# A helical minibinder on a Salmonella invasion protein regulator

The binder covers a largely helical face of the invasion protein regulator from Salmonella enterica. Arginines and a tyrosine line the middle of this surface, with strands and charged loops around its edge. All structures and binding effects described here come from computation, with none measured.

Target sequence, possibly a single domain: MPHFNPVPVSNKKFVFDDFILNMDGSLLRSEKKVNIPPKEYAVLVILLEAAGEIVSKNTLLDQVWGDAEVNEESLTRCIYALRRILSEDKEHRYIETLYGQGYRFNRPVVVVSPPAPQPTTHTLAILPFRCRIRFNPRVCITLS

Starting binder, 66 residues: QSEEEEFEWFVDLAEGEQDPQDIAGMVSYLIEEGNKELARRIMRYLEENGRPEVAAELAKYRALLQ

Predicted starting complex, target first:
């Protein structure tokens, strides 16, 4: 069967402090790769996508563990692993527990969404001489 | 990094955390990573110095750390 392989891999990145979280599953700290396991990555993405809003424990369990029979201990272990990966301490708290409600990401986050590289070819598709225009799609980030 | 730095880091975090389930998650994490020596040390500290509800939550790990 032929496959449709759209690669709508978002080029979005979450930037906070010296971390960069890419949508390909990778985490960088000061431009060096930090190992982040799949469940921890998924939880972190959900908290970052929520843009500082509270995400309930049930939402995280459902989104990350799906139909698996899991308990809140799996989530709390995962949250601790994230705090370790992010090197949290008293002065650098990234993940906040809101007792009775859930978790949220509690630091300023910059979302960098470079535009997809696309030719400027609306009505000028006939000749590549326009291709001498340098396009630097380094766009500004979304602020709070 | 060093086990002593890691112990102090964990104690600092646990003393600031109000939810006993999150503290139990820290101990569970260390057990899953195979760092039972640190988990045992932390559990002993929390049983001696922590809140009773934390000690109660940690009791289920005692057999795993013997």
């Amino acid at each position: 069967m032929p496959h449709f392989n759209p690669v709508p891999v978002s080029n979005k990145k979450f930037v906070f402090d010296d971390f960069i979280l890419n949508m390909d599953g990778s985490l960088l700290r000061s431009e060096k790769k930090v190992n982040i396991p799949p469940k921890e990555y998924a939880v972190l993405v959900i908290l970052l996508e929520a843009a500082g809003e509270i995400v309930s424990k049930n939402t995280l369990l459902d989104q990350v563990w799906g139909d698996a029979e899991v308990n809140e201990e799996s989530l709390t272990r995962c949250i601790y692993a994230l705090r370790r990966i992010l090197s949290e301490d008293k002065e650098h708290r990234y993940i906040e527990t809101l007792y009775g409600q859930g978790y949220r990401f509690n630091r300023p986050v910059v979302v960098v969404s470079p535009p997809a590289p696309q030719p400027t070819t609306h009505t000028l598709a006939i000749l590549p001489f326009r291709c001498r225009i340098r396009f630097n799609p380094r766009v500004c980030i979304t602020l709070s | 990094q060093s086990e002593e730095e890691e112990f102090e880091w964990f104690v600092d975090l646990a003393e600031g955390e109000q939810d006993p389930q999150d503290i139990a998650g820290m101990v569970s994490y260390l057990i899953e990573e195979g760092n039972k020596e640190l988990a045992r040390r932390i559990m002993r500290y929390l049983e001696e110095n922590g809140r009773p509800e934390v000690a109660a939550e940690l009791a289920k790990y005692r057999a795993l750390l013997q």

Every swap is in the binder, and each variant is made from, and compared with, the best design so far.

## The first two helices

The first variant is p.Leu13Trp/p.Asp22His. Leu13, in helix 1, lies against target Arg83 and Arg93, while Asp22, in helix 2, hydrogen bonds to target Thr97 and Tyr103. The pair is predicted to bind more weakly, and no reliable complex emerges. A bulky indole or the lost carboxylate could be responsible.

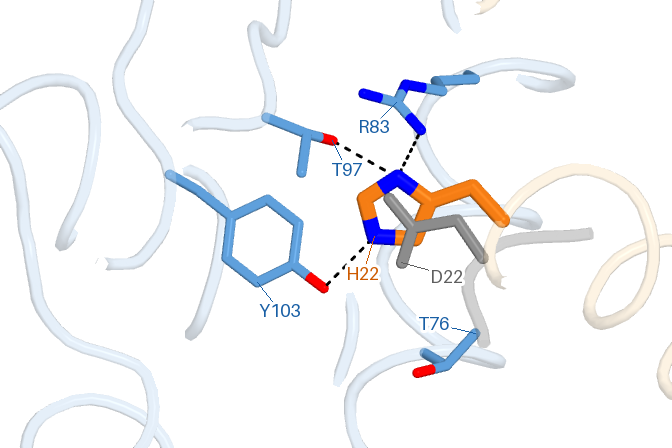
The p.Asp22His swap near target Thr76, Arg83, Thr97 and Tyr103, with the old side chain gray, the new one orange and target residues blue. In every panel, a dashed line is a polar contact in that particular model; some don't hold up in repeat predictions, and the text doesn't count them.

In p.Gly16Leu, a helix 1 glycine with no consistent target contact gains a side chain. Predicted binding is about the same. Leucine reaches target Arg93, and binder Tyr29 gains a hydrogen bond to target Arg84, without evident benefit.

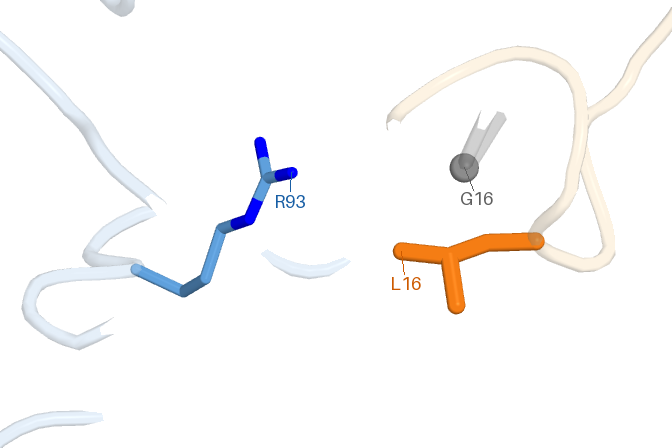
The p.Gly16Leu swap beside target Arg93.

The swap p.Glu6Asp shortens a helix 1 acid that forms a salt bridge with target Arg84. This variant is predicted to bind about as tightly. Aspartate keeps the bridge, suggesting that either length can deliver the charge.

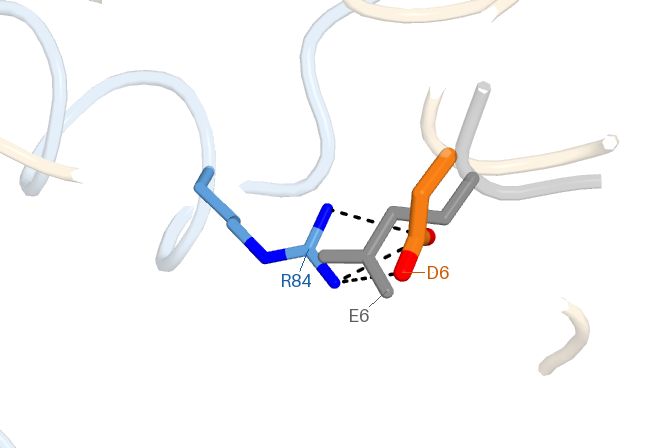
The p.Glu6Asp swap beside target Arg84.

In helix 2, p.Gly25Val replaces a glycine that only grazes target Thr76 and Arg77. Again, predicted binding hardly changes. Valine fits against both and against target Glu73, but binder Ser28 and Tyr61 lose their hydrogen bonds to that glutamate, so gains and losses may cancel.

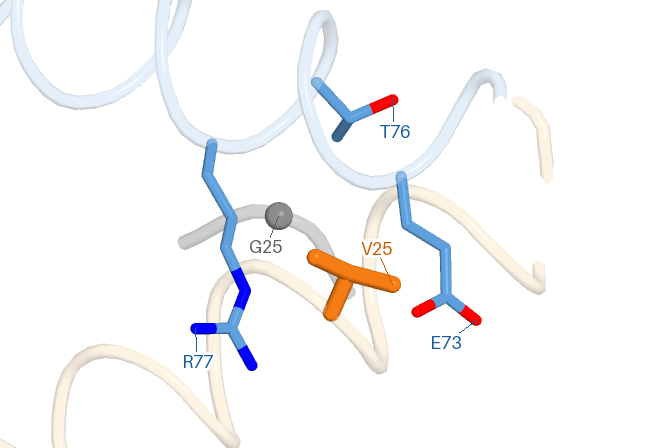
The p.Gly25Val swap with target Glu73, Thr76 and Arg77.

Both residues in p.Phe10Ile/p.Met26Gln face target Tyr80: Phe10 brushes it from helix 1, and Met26 rests on it from helix 2. The variant is predicted to bind more weakly and cannot be placed with confidence. Polar glutamine may cover the ring less well than methionine, although isoleucine could share the blame.

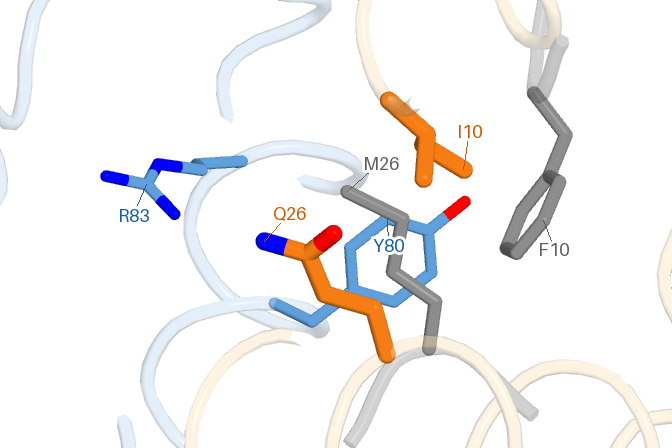
The p.Phe10Ile/p.Met26Gln swaps near target Tyr80 and Arg83.

With p.Phe10Ser, that same lightly contacting phenylalanine becomes small and polar. The design is predicted to bind more tightly, and Ser10 is carried forward. Serine hydrogen bonds to target Tyr80, and binder Glu17 gains a hydrogen bond to target Thr97. Removing a large, little-used ring may let the binder settle more closely.

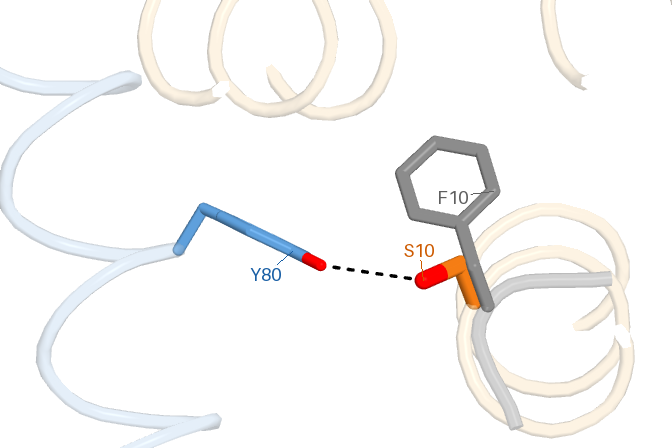
The p.Phe10Ser swap beside target Tyr80.

## The connecting loop and its neighbors

The swap p.Gln18Gly removes a loop side chain that leans on target Tyr99. Predicted binding stays level. Glycine keeps only a faint contact, while binder Gln21 gains a hydrogen bond to target Glu72 and binder Asp22 a salt bridge to target Arg83, possibly in compensation.

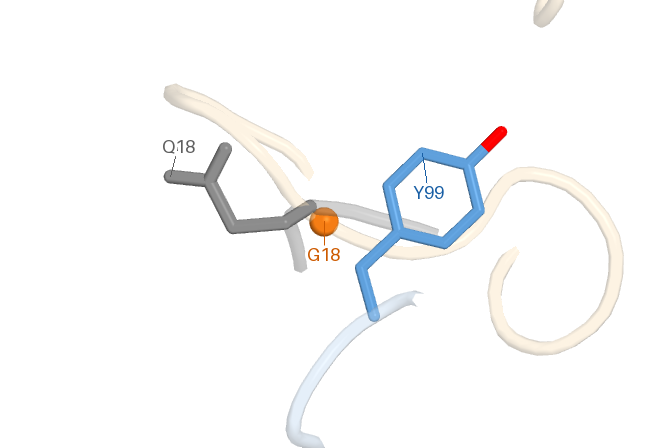
The p.Gln18Gly swap beside target Tyr99.

In p.Gly16Leu/p.Glu32Ser, Gly16 starts out just within reach of target Arg93, and Glu32, in helix 2, lies along target Arg77 and forms a salt bridge with it. The combination is predicted to bind far more weakly, with no dependable pose. Serine lacks the charge and reach of glutamate, but the leucine may also cost something.

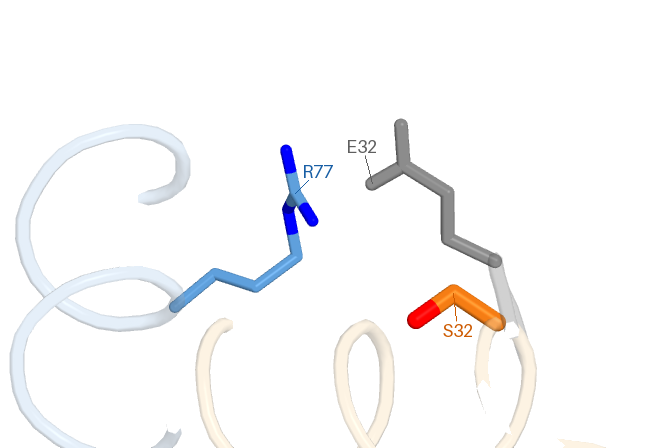
The p.Glu32Ser swap beside target Arg77.

The loop swap p.Asp19Arg reverses the charge of a residue that pairs with target Lys57 and sits against target Tyr99. The result is predicted to bind far more weakly and has no trustworthy placement. Arginine probably turns the attraction to Lys57 into repulsion, while adding bulk.

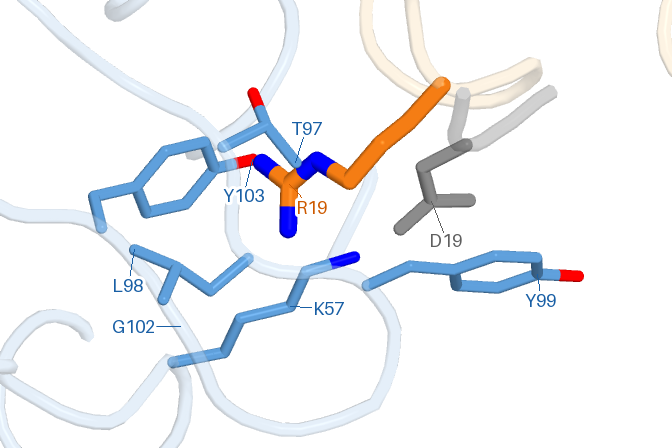
The p.Asp19Arg variant laid onto the earlier design's pose, with target Lys57, Thr97, Leu98, Tyr99, Gly102 and Tyr103.

Next comes p.Gln21Lys/p.Ala55Val. Gln21, in helix 2, hydrogen bonds to target Lys57 and, through its backbone, to target Thr76; Ala55, in helix 4, has no regular target contact. This variant is predicted to bind more tightly, and both swaps are kept. Lys21 retains the backbone bond and forms a salt bridge with target Glu72, while binder Asp22 now pairs with target Lys57. Better charge matching is a plausible cause, though Val55, still off the interface, could help through the fold.

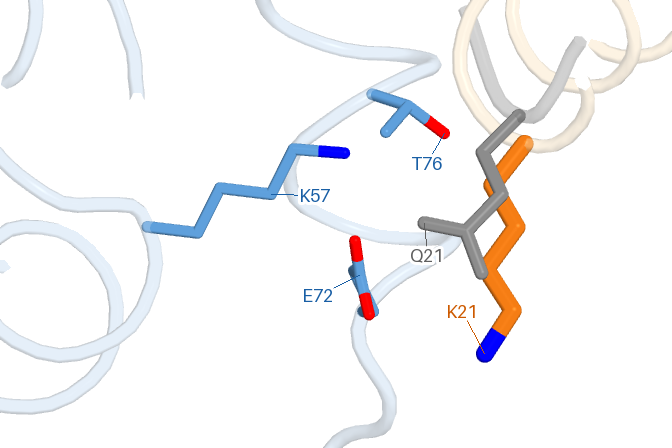
The p.Gln21Lys swap with target Lys57, Glu72 and Thr76.

## Along the arginine-rich face

The variant p.Ile23Lys/p.Glu32Ser changes two helix 2 residues: Ile23, which makes no lasting target contact, and Glu32, the partner of target Arg77. It is predicted to bind far more weakly. Lys23 stays clear of the target, and Ser32 scarcely reaches the arginine. The lost salt bridge is the likelier cause, and a new hydrogen bond from binder Ser28 to target Arg77 apparently cannot replace it.

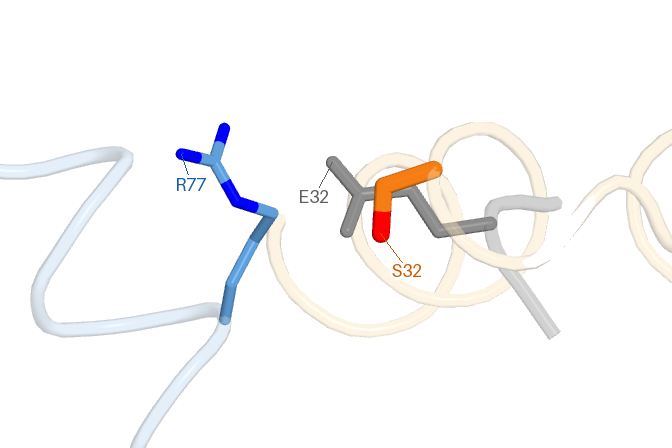
The p.Glu32Ser swap facing target Arg77.

The swap p.Gly16Leu now returns alone, at a glycine without a consistent target contact. This time the design is predicted to bind far more weakly, and its pose becomes uncertain. Leucine was neutral in the starting design, so the intervening swaps may have left less room for it. This also means that the earlier p.Gly16Leu/p.Glu32Ser result cannot be pinned on the serine.

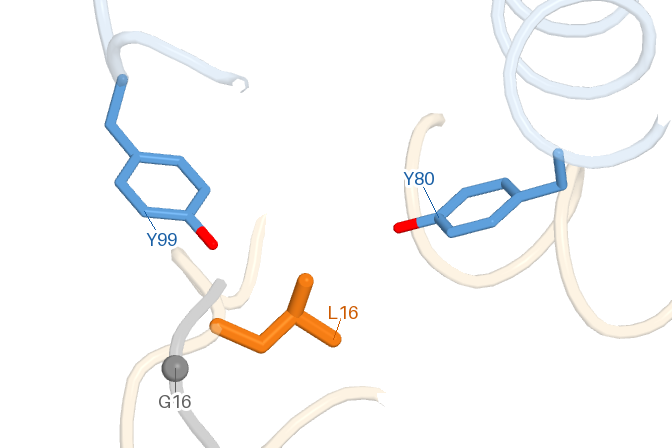
The p.Gly16Leu swap near target Tyr80 and Tyr99.

In p.Glu6Asp/p.Ile23Lys, Glu6 has by now only a marginal contact with target Arg84, and Ile23 remains off the interface. Together the swaps are predicted to bind more tightly, and both are carried forward. Asp6 restores the salt bridge to target Arg84, and Lys23 skims target Tyr80. Binder Glu17 and Asp22 also engage that tyrosine, while binder Trp9 withdraws from it. The binder seems to reseat, and neither swap can take sole credit. Since Lys23 is acceptable here, suspicion for the p.Ile23Lys/p.Glu32Ser result falls further on Ser32.

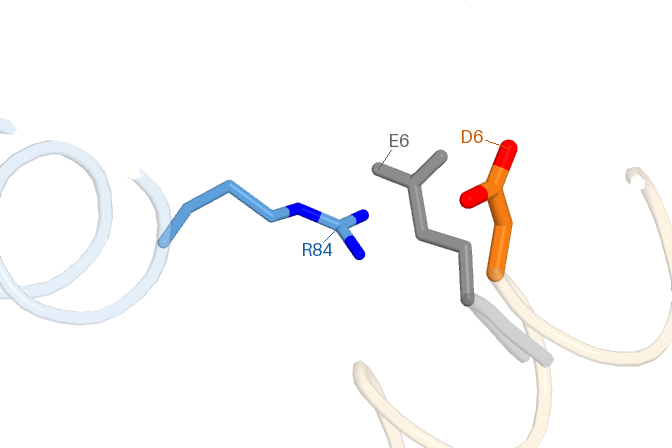
The p.Glu6Asp swap beside target Arg84, with the old binder laid onto the new pose.

## Around the target's tyrosines, and helix 4

The variant p.Leu13Tyr/p.Gln18Val replaces Leu13, now against target Tyr80 and Arg83, and Gln18, against target Tyr99. It is predicted to bind far more weakly. Tyr13 hydrogen bonds to target Arg83 but leaves Tyr80, and Val18 hardly meets target Tyr99. Salt bridges from binder Asp12 to target Arg93 and binder Glu17 to target Arg83 disappear. A rigid ring may displace helix 1, or branched valine may strain the loop.

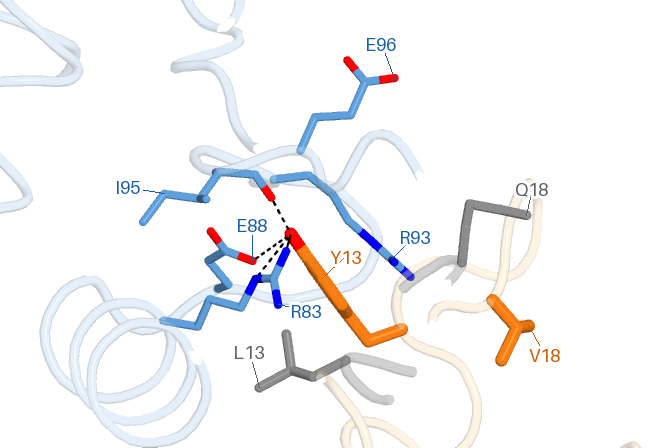
The p.Leu13Tyr/p.Gln18Val swaps near target Arg83, Glu88, Arg93, Ile95 and Glu96, with the old binder laid onto the new pose.

In p.Asp22Arg/p.Tyr61Trp, Asp22 starts with a salt bridge to target Lys57 and hydrogen bonds to target Thr76 and Tyr80, the latter through its backbone. Tyr61, in helix 4, hydrogen bonds to target Glu73. The pair is predicted to bind far more weakly, leaving no credible complex. Arginine would put positive charge beside the target lysine, and tryptophan lacks tyrosine's hydroxyl; either could matter.

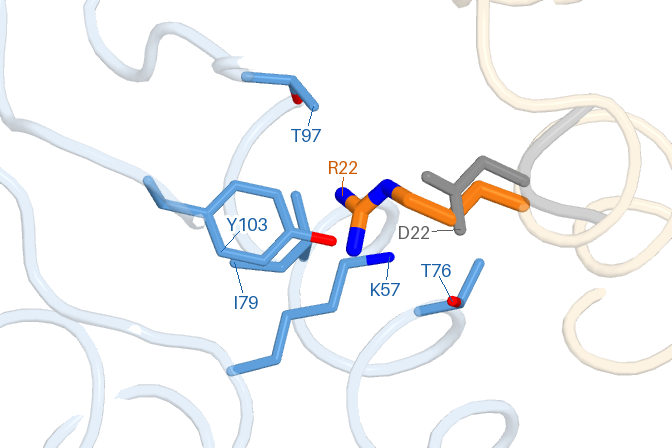
The p.Asp22Arg variant laid onto the earlier design's pose, with target Lys57, Thr76, Ile79, Thr97 and Tyr103.

With p.Leu13Met, the leucine against target Tyr80 and Arg83 becomes longer and unbranched. The variant is predicted to bind more tightly, so Met13 stays. It keeps both contacts and extends to target Glu88, Asp89 and Arg93, although binder Asp12 loses its bridge to that arginine. A flexible chain probably follows this groove better than leucine or the aromatic rings tried here.

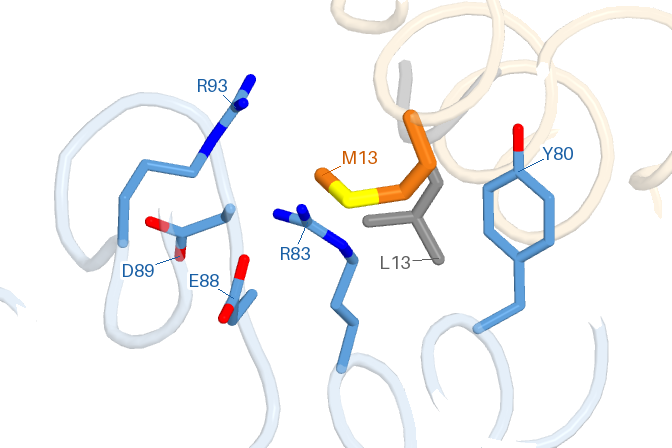
The p.Leu13Met swap with target Tyr80, Arg83, Glu88, Asp89 and Arg93.

The swap p.Ala63Pro alters a helix 4 residue with no regular target contact. This design is predicted to bind far more weakly. Proline also stays off the target, yet binder Met13 loses target Tyr80 and Arg83. Local contacts do not explain this; proline may disrupt the helix and shift the bundle.

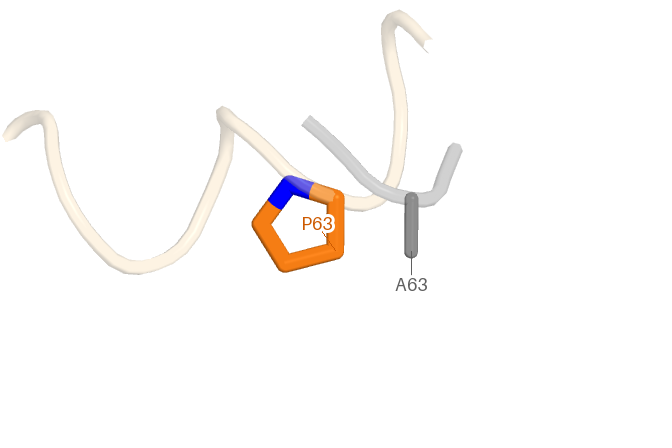
The p.Ala63Pro swap, with no target residue close enough to be drawn.

## What this target wants from a binder

The best design overall carries p.Glu6Asp/p.Phe10Ser/p.Leu13Met/p.Gln21Lys/p.Ile23Lys/p.Ala55Val. It is predicted to bind far more tightly than the start, with a confidently modelled interface.

Final binder: QSEEEDFEWSVDMAEGEQDPKDKAGMVSYLIEEGNKELARRIMRYLEENGRPEVVAELAKYRALLQ

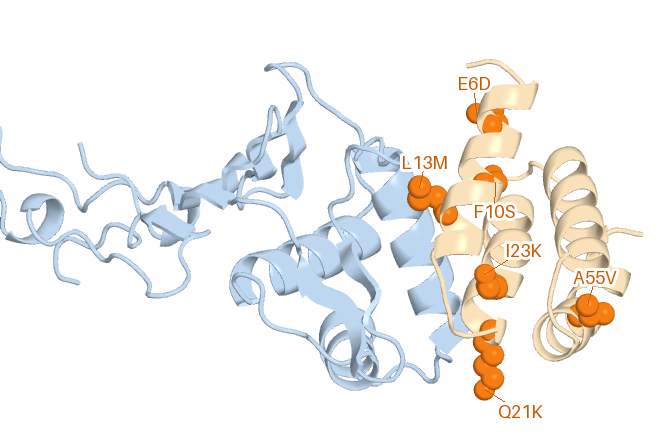
The final complex, with the target pale blue, the binder pale orange and side chains that differ from the start as orange spheres.

The predictions favor acids facing the target's basic residues: binder Asp6 at Arg84, Glu17 at Arg83, Asp19 and Asp22 at Lys57, and Glu32 at Arg77. Among these, Asp19 has the clearest support from a single swap.

They also favor nonpolar cover for the middle of the site. Binder Met13, Met26 and Tyr29 surround target Tyr80, and binder Trp9 lies across target Arg83 and Arg84. At the edge, binder Ser28 and Tyr61 meet target Glu73, though neither is tested alone. Position 10 does better with serine than phenylalanine, and Lys21 arrives in a favorable pair, but the polar bonds they first make are not steady features of the final interface.

The predictions argue against arginine at binder position 19, proline at 63 and, once the neighboring swaps are in place, leucine at 16. Aromatic rings at 13, histidine or arginine at 22, glutamine at 26 and serine at 32 are also suspect, although each appears only alongside a second swap.